Researcher: A phenylalanine near the end of the chain stands out in this largely helical site. The target is a winged helix-turn-helix transcriptional regulator from Azonexaceae.

Its sequence: MNPRPNTPPSAQPGELPRLPGALSGLQRAEAEFGTIARCLQAIGHPLSLRILCLLSEGEASVGELQARLGKPLPTISLHLHKLADRGILEARSAGNRVYFTLRSPHIRSLVEGIRTNFLN

The starting minibinder, two helices and an acidic tail: PRLNKWDLIQKVVKKLIRIFLRAHRNGKSPEEALQIVNNALPTARRAVLAGDDDDDDDDDDFDDDDDLWD

Computed backbone of the complex, before any changes:
């Protein structure tokens, strides 16, 4: 009295509770692709590229960026917020100052490659 | 007449975006796609400096795809 062995295995398509790490990795990869693409587009804007190159050297406050760029604060602030909204920069507060950095190692790597090839 | 720095950057970035998009379509990881882009940077810069306007001659179909980003 054996059930027929041609019964398929008990494969359950029901739910494969996915390991959180696996889904997290795919979600991070897709987000990082989006951020890198936005960074490439931003590099085509002269002021944005200058900001990215300065921040590739390390974090800087808005005042430090203004001193090195020679542009009005509102102009620099607009570009900084645009870059931060796109996930390219990260802001942190320290005391009454705001400092900006490149958000991820992938963004830093891209900016450094551009800087090396265009700064000679 | 020589190519100014911003025209050079814009032409090179256009090539890099196409390279990055292709790597994404081919299933590369973000690290691999960035490596491909960074490896292509010196060649792309050299081609643009040589007056090679390949960014116009490749299939403009990439410009029609509405960006796979969104």
């Amino acid at each position: 009295m054996n059930p027929r062995p041609n019964t398929p295995p008990s494969a359950q398509p029901g739910e494969l509770p996915r390991l959180p790490g696996a889904l997290s990795g795919l979600q991070r990869a897709e987000a990082e692709f989006g951020t890198i693409a936005r960074c490439l587009q931003a590099i085509g804007h002269p002021l944005s590229l200058r900001i990215l190159c300065l921040l590739s050297e390390g974090e800087a406050s808005v005042g430090e960026l203004q001193a090195r760029l020679g542009k009005p604060l509102p102009t620099i602030s607009l570009h900084l917020h645009k870059l931060a909204d796109r996930g390219i920069l990260e802001a942190r507060s320290a005391g009454n100052r705001v400092y900006f950095t490149l958000r991820s190692p992938h963004i830093r790597s891209l900016v450094e490659g551009i800087r090396t090839n265009f700064l000679n | 007449p020589r190519l100014n720095k911003w025209d050079l950057i814009q032409k090179v970035v256009k090539k890099l975006i196409r390279i990055f998009l292709r790597a994404h379509r081919n299933g590369k990881s973000p690290e691999e796609a960035l490596q491909i882009v960074n490896n292509a940077l010196p060649t792309a810069r050299r081609a643009v400096l040589a007056g090679d306007d390949d960014d116009d001659d490749d299939d403009d179909d990439f410009d029609d795809d509405d960006d796979l980003w969104d």

Modeller: That is the target's Phe118, met by the binder's Leu8, Ile9, Val12 and Leu41. Every structure and outcome here is a computed prediction, with no experiment behind it. Each variant is built on, and compared with, the incumbent, the best design so far.

Researcher: Take binder valine 13 to methionine with asparagine 38 to serine. Val13, in the first helix, touches target Ile43; Asn38, in the second, hydrogen-bonds to target Ser109.

Modeller: Predicted affinity decreases. Met13 also reaches target Leu40 and Ile114, but Ser38 has no steady partner and neighboring binder residues lose contacts. Serine may be too short, or methionine too bulky.

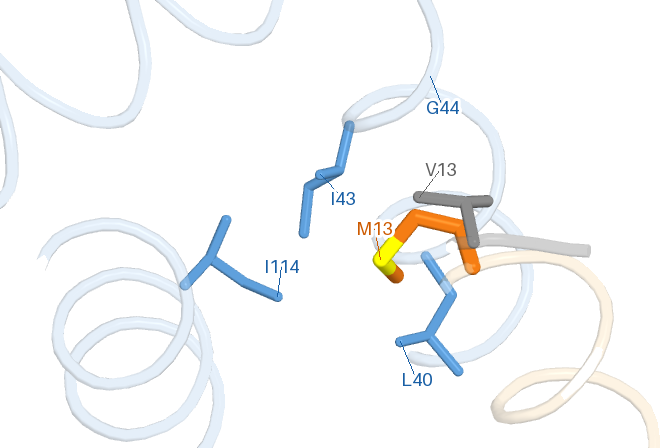
Valine 13 to methionine near target Leu40, Ile43 and Ile114, with the old side chain gray, the new orange and target residues blue. These views use one predicted model apiece and draw its polar contacts as dashes; the discussion ignores those that don't recur across predictions.

Researcher: What about histidine 24 to arginine with proline 30 to valine? Both rest on target Phe33, and Pro30 also meets target Ala29 and Glu32.

Modeller: Predicted binding holds level, so the incumbent stays. Both replacements still cover Phe33, which may be what matters, though the Ala29 contact and the hydrogen bond to target Ser109 disappear.

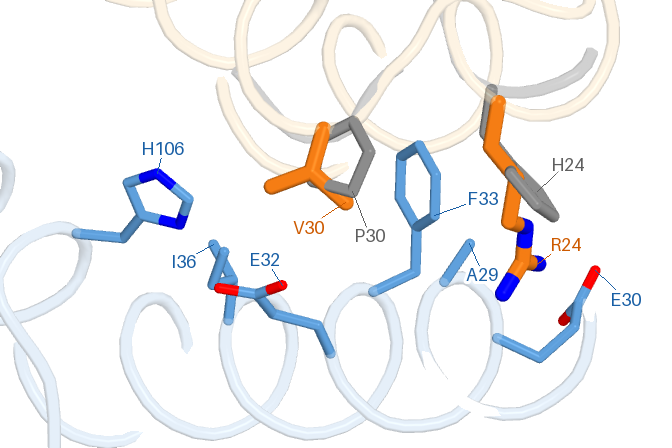
Proline 30 to valine and histidine 24 to arginine around target Glu32 and Phe33.

Researcher: And glutamate 31 to aspartate? In the second helix, Glu31 leans on target His106 and hydrogen-bonds to it.

Modeller: The predicted effect is neutral. Asp31 keeps both interactions, so a shorter acid apparently serves equally well.

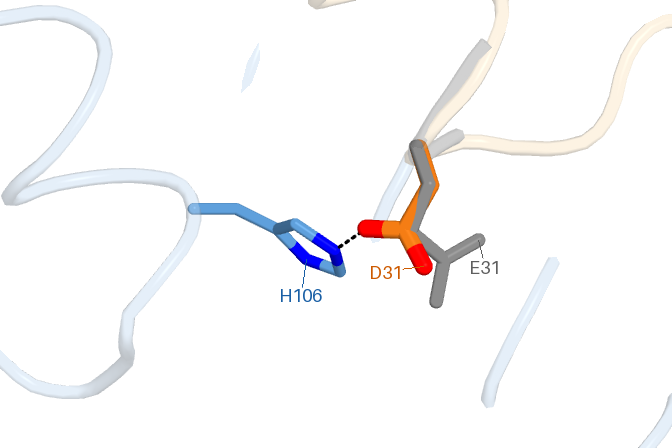
Glutamate 31 to aspartate beside target His106.

Researcher: Leucine 41 to methionine? From the second helix, Leu41 lies against target Gly113, Ile114, Asn117 and Phe118.

Modeller: That is predicted to boost binding, and the variant becomes the incumbent. Met41 has the same partners, so contacts alone don't explain it. A flexible, unbranched chain may settle better over the glycine.

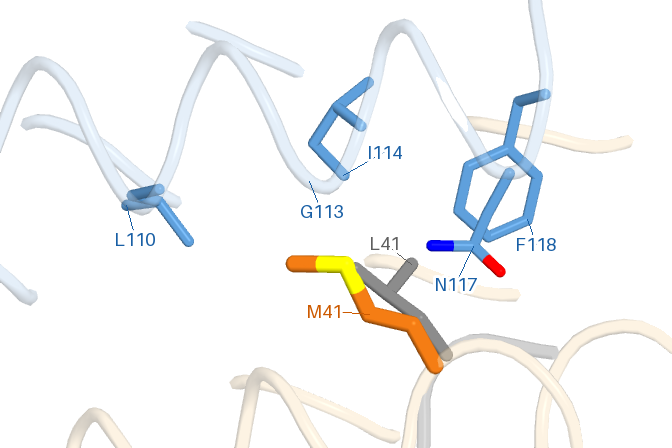
Leucine 41 to methionine against target Gly113, Ile114, Asn117 and Phe118.

Researcher: Isoleucine 17 to glutamate? Ile17 sits in the first helix, touching target Leu40 and Gln41.

Modeller: Predicted affinity hardly moves, and Ile17 stays. Glu17 gives up Leu40 but hydrogen-bonds to Gln41, plausibly an even trade at a spot with both greasy and polar neighbors.

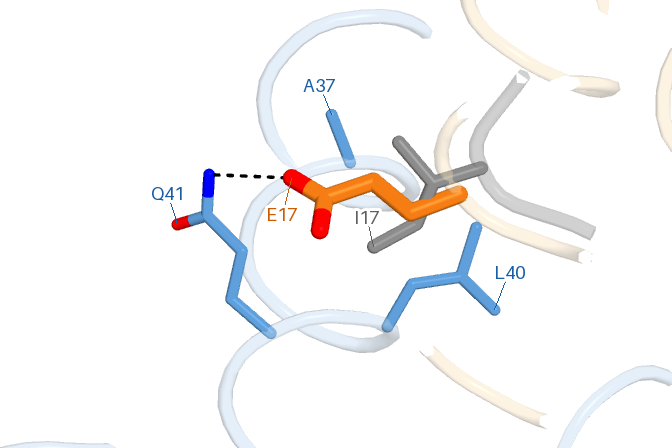
Isoleucine 17 to glutamate near target Leu40 and Gln41.

Researcher: What does proline 30 to valine do alone? Pro30 starts the second helix, against target Ala29, Glu32 and Phe33.

Modeller: It is computed to be neutral. Val30 swaps Ala29 for target His106 and keeps the others, suggesting either compact side chain fits.

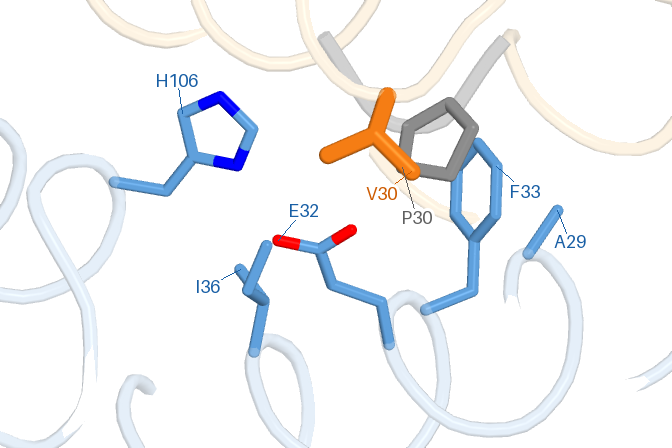
Proline 30 to valine among target Ala29, Glu32, Phe33 and His106.

Researcher: Alanine 33 to methionine? The binder's Ala33, in the second helix, touches the target's Phe33.

Modeller: The predicted effect is negative. Met33 meets the same ring and gains nothing. The contacts offer no cause, though the space may suit only a small residue.

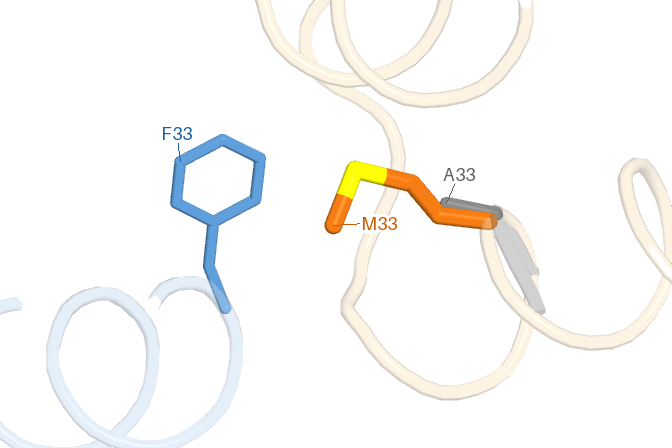
Binder alanine 33 to methionine beside target Phe33.

Researcher: Suppose proline 30 to valine comes with aspartate 53 to proline. Pro30 has those same target partners, while Asp53, in the tail, has no steady one.

Modeller: Predicted binding is essentially unchanged, and neither mutation is kept. Val30 again trades target Ala29 for His106, and Pro53 stays unengaged, which probably explains the indifference.

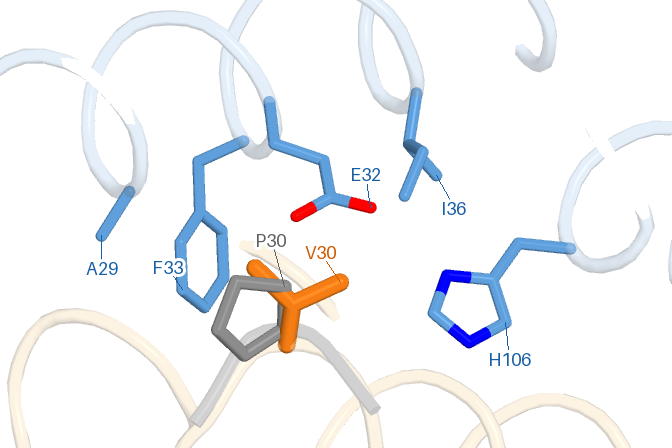
Proline 30 to valine near target Glu32, Phe33 and His106.

Researcher: Methionine 41 to tyrosine? Met41 covers target Gly113, Ile114, Asn117 and Phe118.

Modeller: Predicted affinity decreases sharply. Tyr41 hydrogen-bonds to the backbone of target Leu110 but loses Phe118, and binder Lys5 and Leu16 lose contacts too. The rigid ring probably fits badly enough to outweigh the new bond.

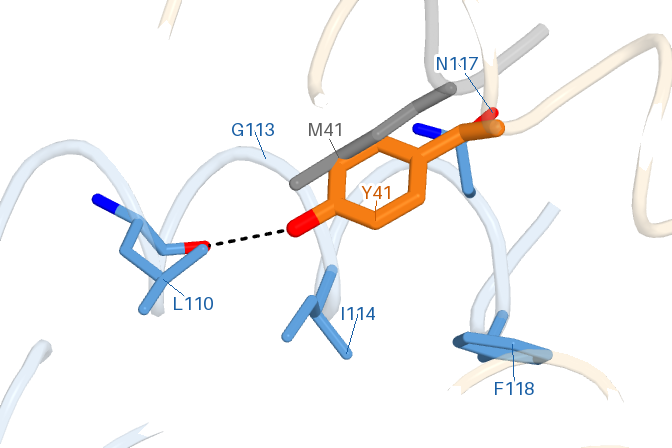
Methionine 41 to tyrosine among target Leu110, Gly113, Ile114, Asn117 and Phe118.

Researcher: Leucine 8 to tyrosine with valine 13 to leucine? These first-helix residues rest on target Phe118 and Ile43, respectively.

Modeller: The pair is computed to be strongly unfavorable. Tyr8 leaves Phe118 and only grazes target Asn117, while Leu13 keeps Ile43. Uncovering Phe118 is a likely cost, but the added bulk at 13 could contribute.

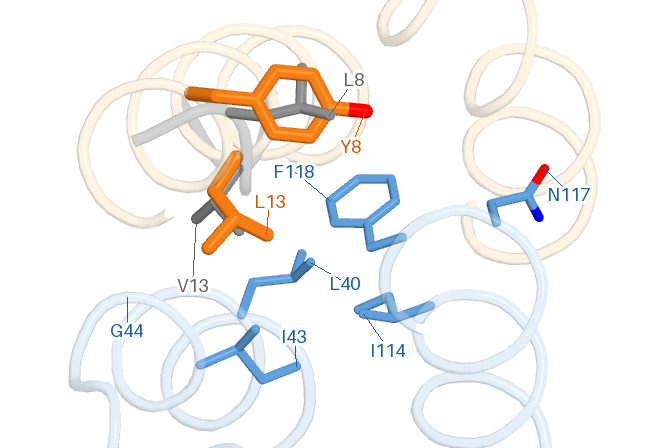
Valine 13 to leucine and leucine 8 to tyrosine near target Ile43, Asn117 and Phe118.

Researcher: Methionine 41 to glutamine with tryptophan 69 to serine? Met41 occupies its patch by target Phe118, and the tail's Trp69 lies against target Ala42, His45, His79 and Leu83.

Modeller: Together they are predicted to diminish binding. Gln41 hydrogen-bonds to target Asn117 and the Ile114 backbone but leaves Phe118, and Ser69 has no lasting contact. Both give up nonpolar packing, so either could be responsible.

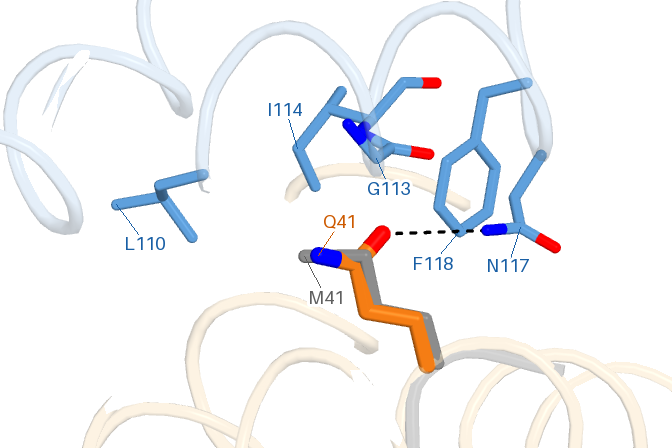
Methionine 41 to glutamine near target Ile114, Asn117 and Phe118.

Researcher: Leucine 16 to methionine with arginine 45 to glutamate? Leu16 touches target Leu40. Arg45, in the second helix, meets target Phe118 and hydrogen-bonds to the Asn117 backbone.

Modeller: Predicted affinity decreases. Met16 only brushes Leu40, and Glu45 keeps Phe118 without the hydrogen bond. Glutamate cannot donate to a backbone carbonyl, which may account for part of the loss.

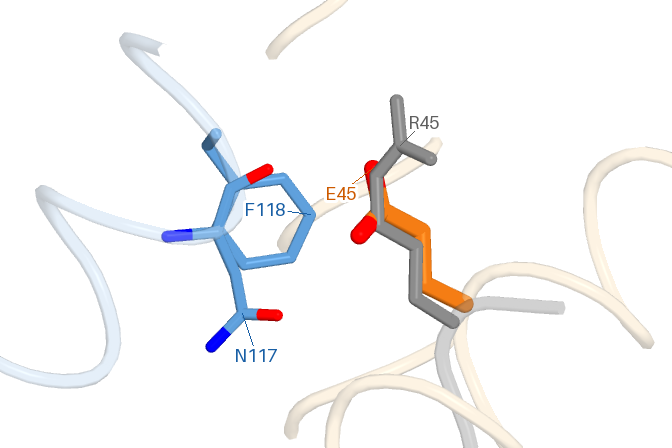
Arginine 45 to glutamate beside target Asn117 and Phe118.

Researcher: Isoleucine 17 to phenylalanine with leucine 34 to valine? Ile17 meets target Leu40 and Gln41; Leu34, in the second helix, meets target His106 and Leu110.

Modeller: The predicted effect is positive, making this the incumbent. Both retain their partners, with Phe17 adding target Ala37 and Val34 adding target Ile36. Broader nonpolar coverage of that helix may help, though the credit can't be divided.

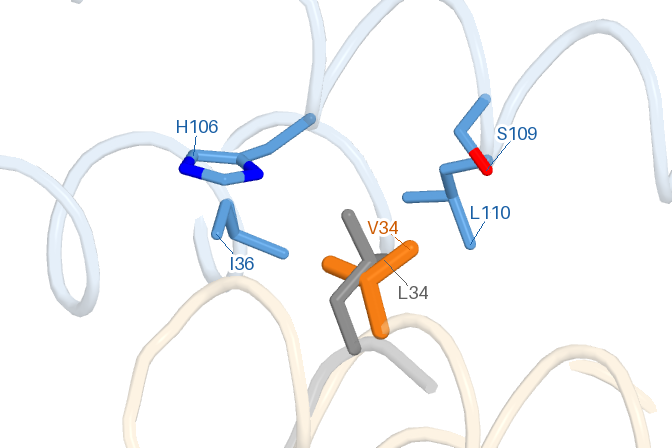
Leucine 34 to valine among target Ile36, His106 and Leu110.

Researcher: Valine 12 to leucine? Val12 faces target Phe118 from the first helix.

Modeller: This is computed to be unfavorable. Leu12 still touches Phe118, so no lost partner explains it. Perhaps the longer chain crowds the ring.

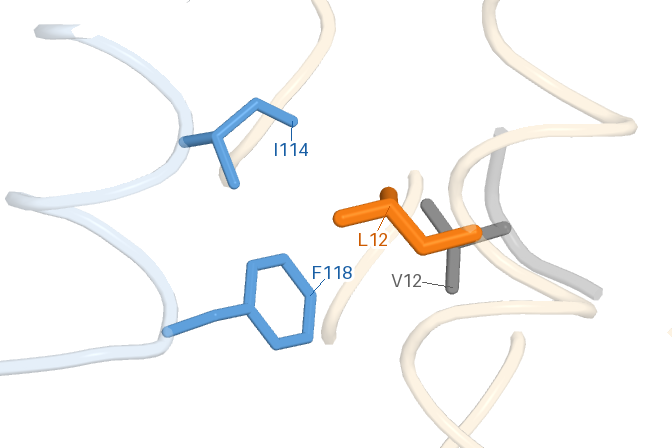
Valine 12 to leucine near target Ile114 and Phe118.

Researcher: Methionine 41 to tryptophan with aspartate 70 to valine? In this incumbent Met41 touches target Gly113, Ile114 and Asn117, while the terminal Asp70 skims target Lys82.

Modeller: The combination is predicted to diminish binding. Trp41 reaches target Phe118 but leaves Gly113, Val70 still skims Lys82, and binder Trp69 loses target His79. An oversized ring at 41 would echo the tyrosine result, although the tail mutation may matter too.

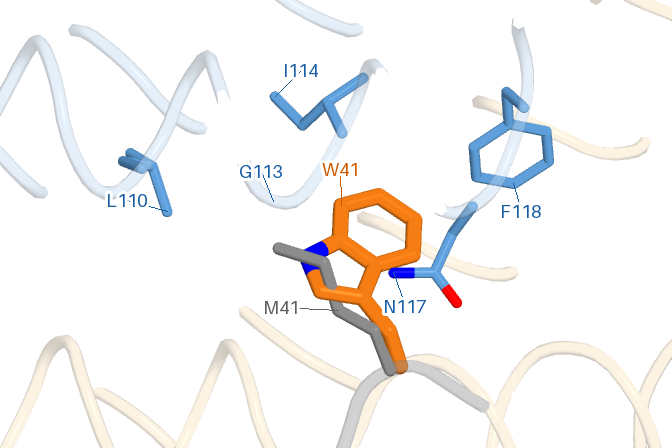
Methionine 41 to tryptophan against target Gly113, Ile114, Asn117 and Phe118.

Researcher: Valine 12 to serine with aspartate 65 to glycine? Val12 rests on target Phe118, and the tail's Asp65 has only glancing contact with target Gln41 and Arg86.

Modeller: Predicted affinity increases, and both mutations enter the incumbent. Ser12 still touches Phe118, binder Met41 regains that ring, and Gly65 has no steady partner. A smaller residue at 12 may leave room for this packing, consistent with the leucine result, but glycine could also relax the tail.

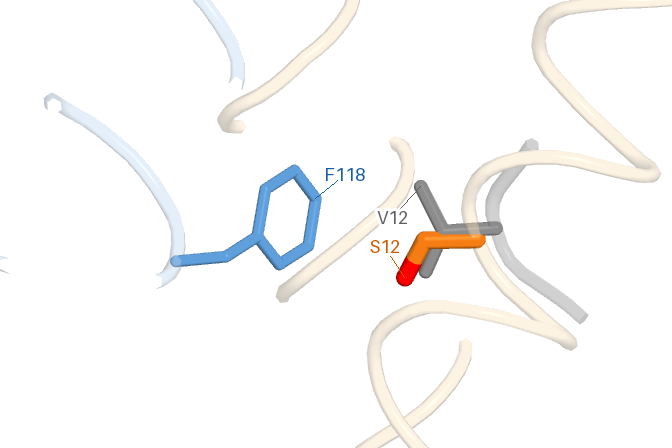
Valine 12 to serine beside target Phe118.

Researcher: Aspartate 67 to threonine? Asp67 is in the tail, without a stable target contact.

Modeller: No real change in binding is predicted, so Asp67 remains. Thr67 is equally detached, and the charge here seems dispensable.

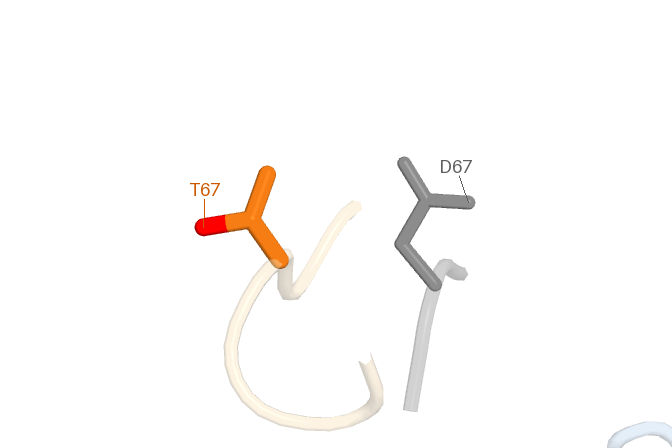
Aspartate 67 to threonine, with the old binder laid onto the new pose and no target residue close enough to draw.

Researcher: Valine 13 to tyrosine with lysine 28 to phenylalanine? Val13 now touches target Leu40 and Ile43, and Lys28, in the loop between the helices, grazes target Phe33.

Modeller: The predicted effect is negative. Tyr13 leaves both partners for target Gly44, binder Trp6 loses target Pro46, and Phe28 remains marginal. The tyrosine is probably too large, though it isn't tested alone.

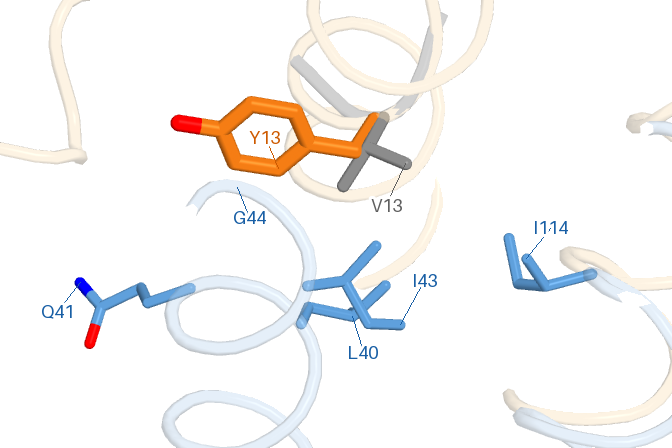
Valine 13 to tyrosine near target Leu40, Ile43 and Gly44.

Researcher: Which design is best overall?

Modeller: The incumbent carrying Ser12, Phe17, Val34, Met41 and Gly65. Its predicted binding is far better than the start's, and the modelled interface is confident.

Its sequence: PRLNKWDLIQKSVKKLFRIFLRAHRNGKSPEEAVQIVNNAMPTARRAVLAGDDDDDDDDDDFDDGDDLWD

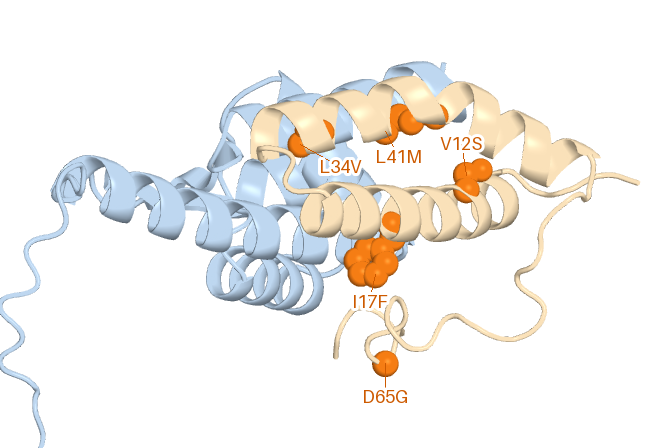
The final complex, with the target pale blue, the binder pale orange and side chains that differ from the start as orange spheres.

Researcher: So what does this target want from a binder?

Modeller: The predictions favor closely fitted, mostly nonpolar packing. Around target Phe118, that means binder Leu8 and Ile9, flexible methionine at 41 and apparently a small residue at 12. Along the target helix from Phe33 to Ile43, they favor the binder's aromatic Phe17 and Phe20, with compact Val13, Ala33 and Val34. Binder Asn38 and Arg45 supply hydrogen bonds to target Ser109 and Asn117, and binder Trp69 covers the patch around target His45. The evidence for many of these comes only from paired mutations or modelled contacts.

Binder positions 30, 31, 53 and 67 tolerate the replacements tried. The predictions argue against rings at 41, extra bulk at 12, 33 and probably 13, and giving up packing on target Phe118 for a new hydrogen bond.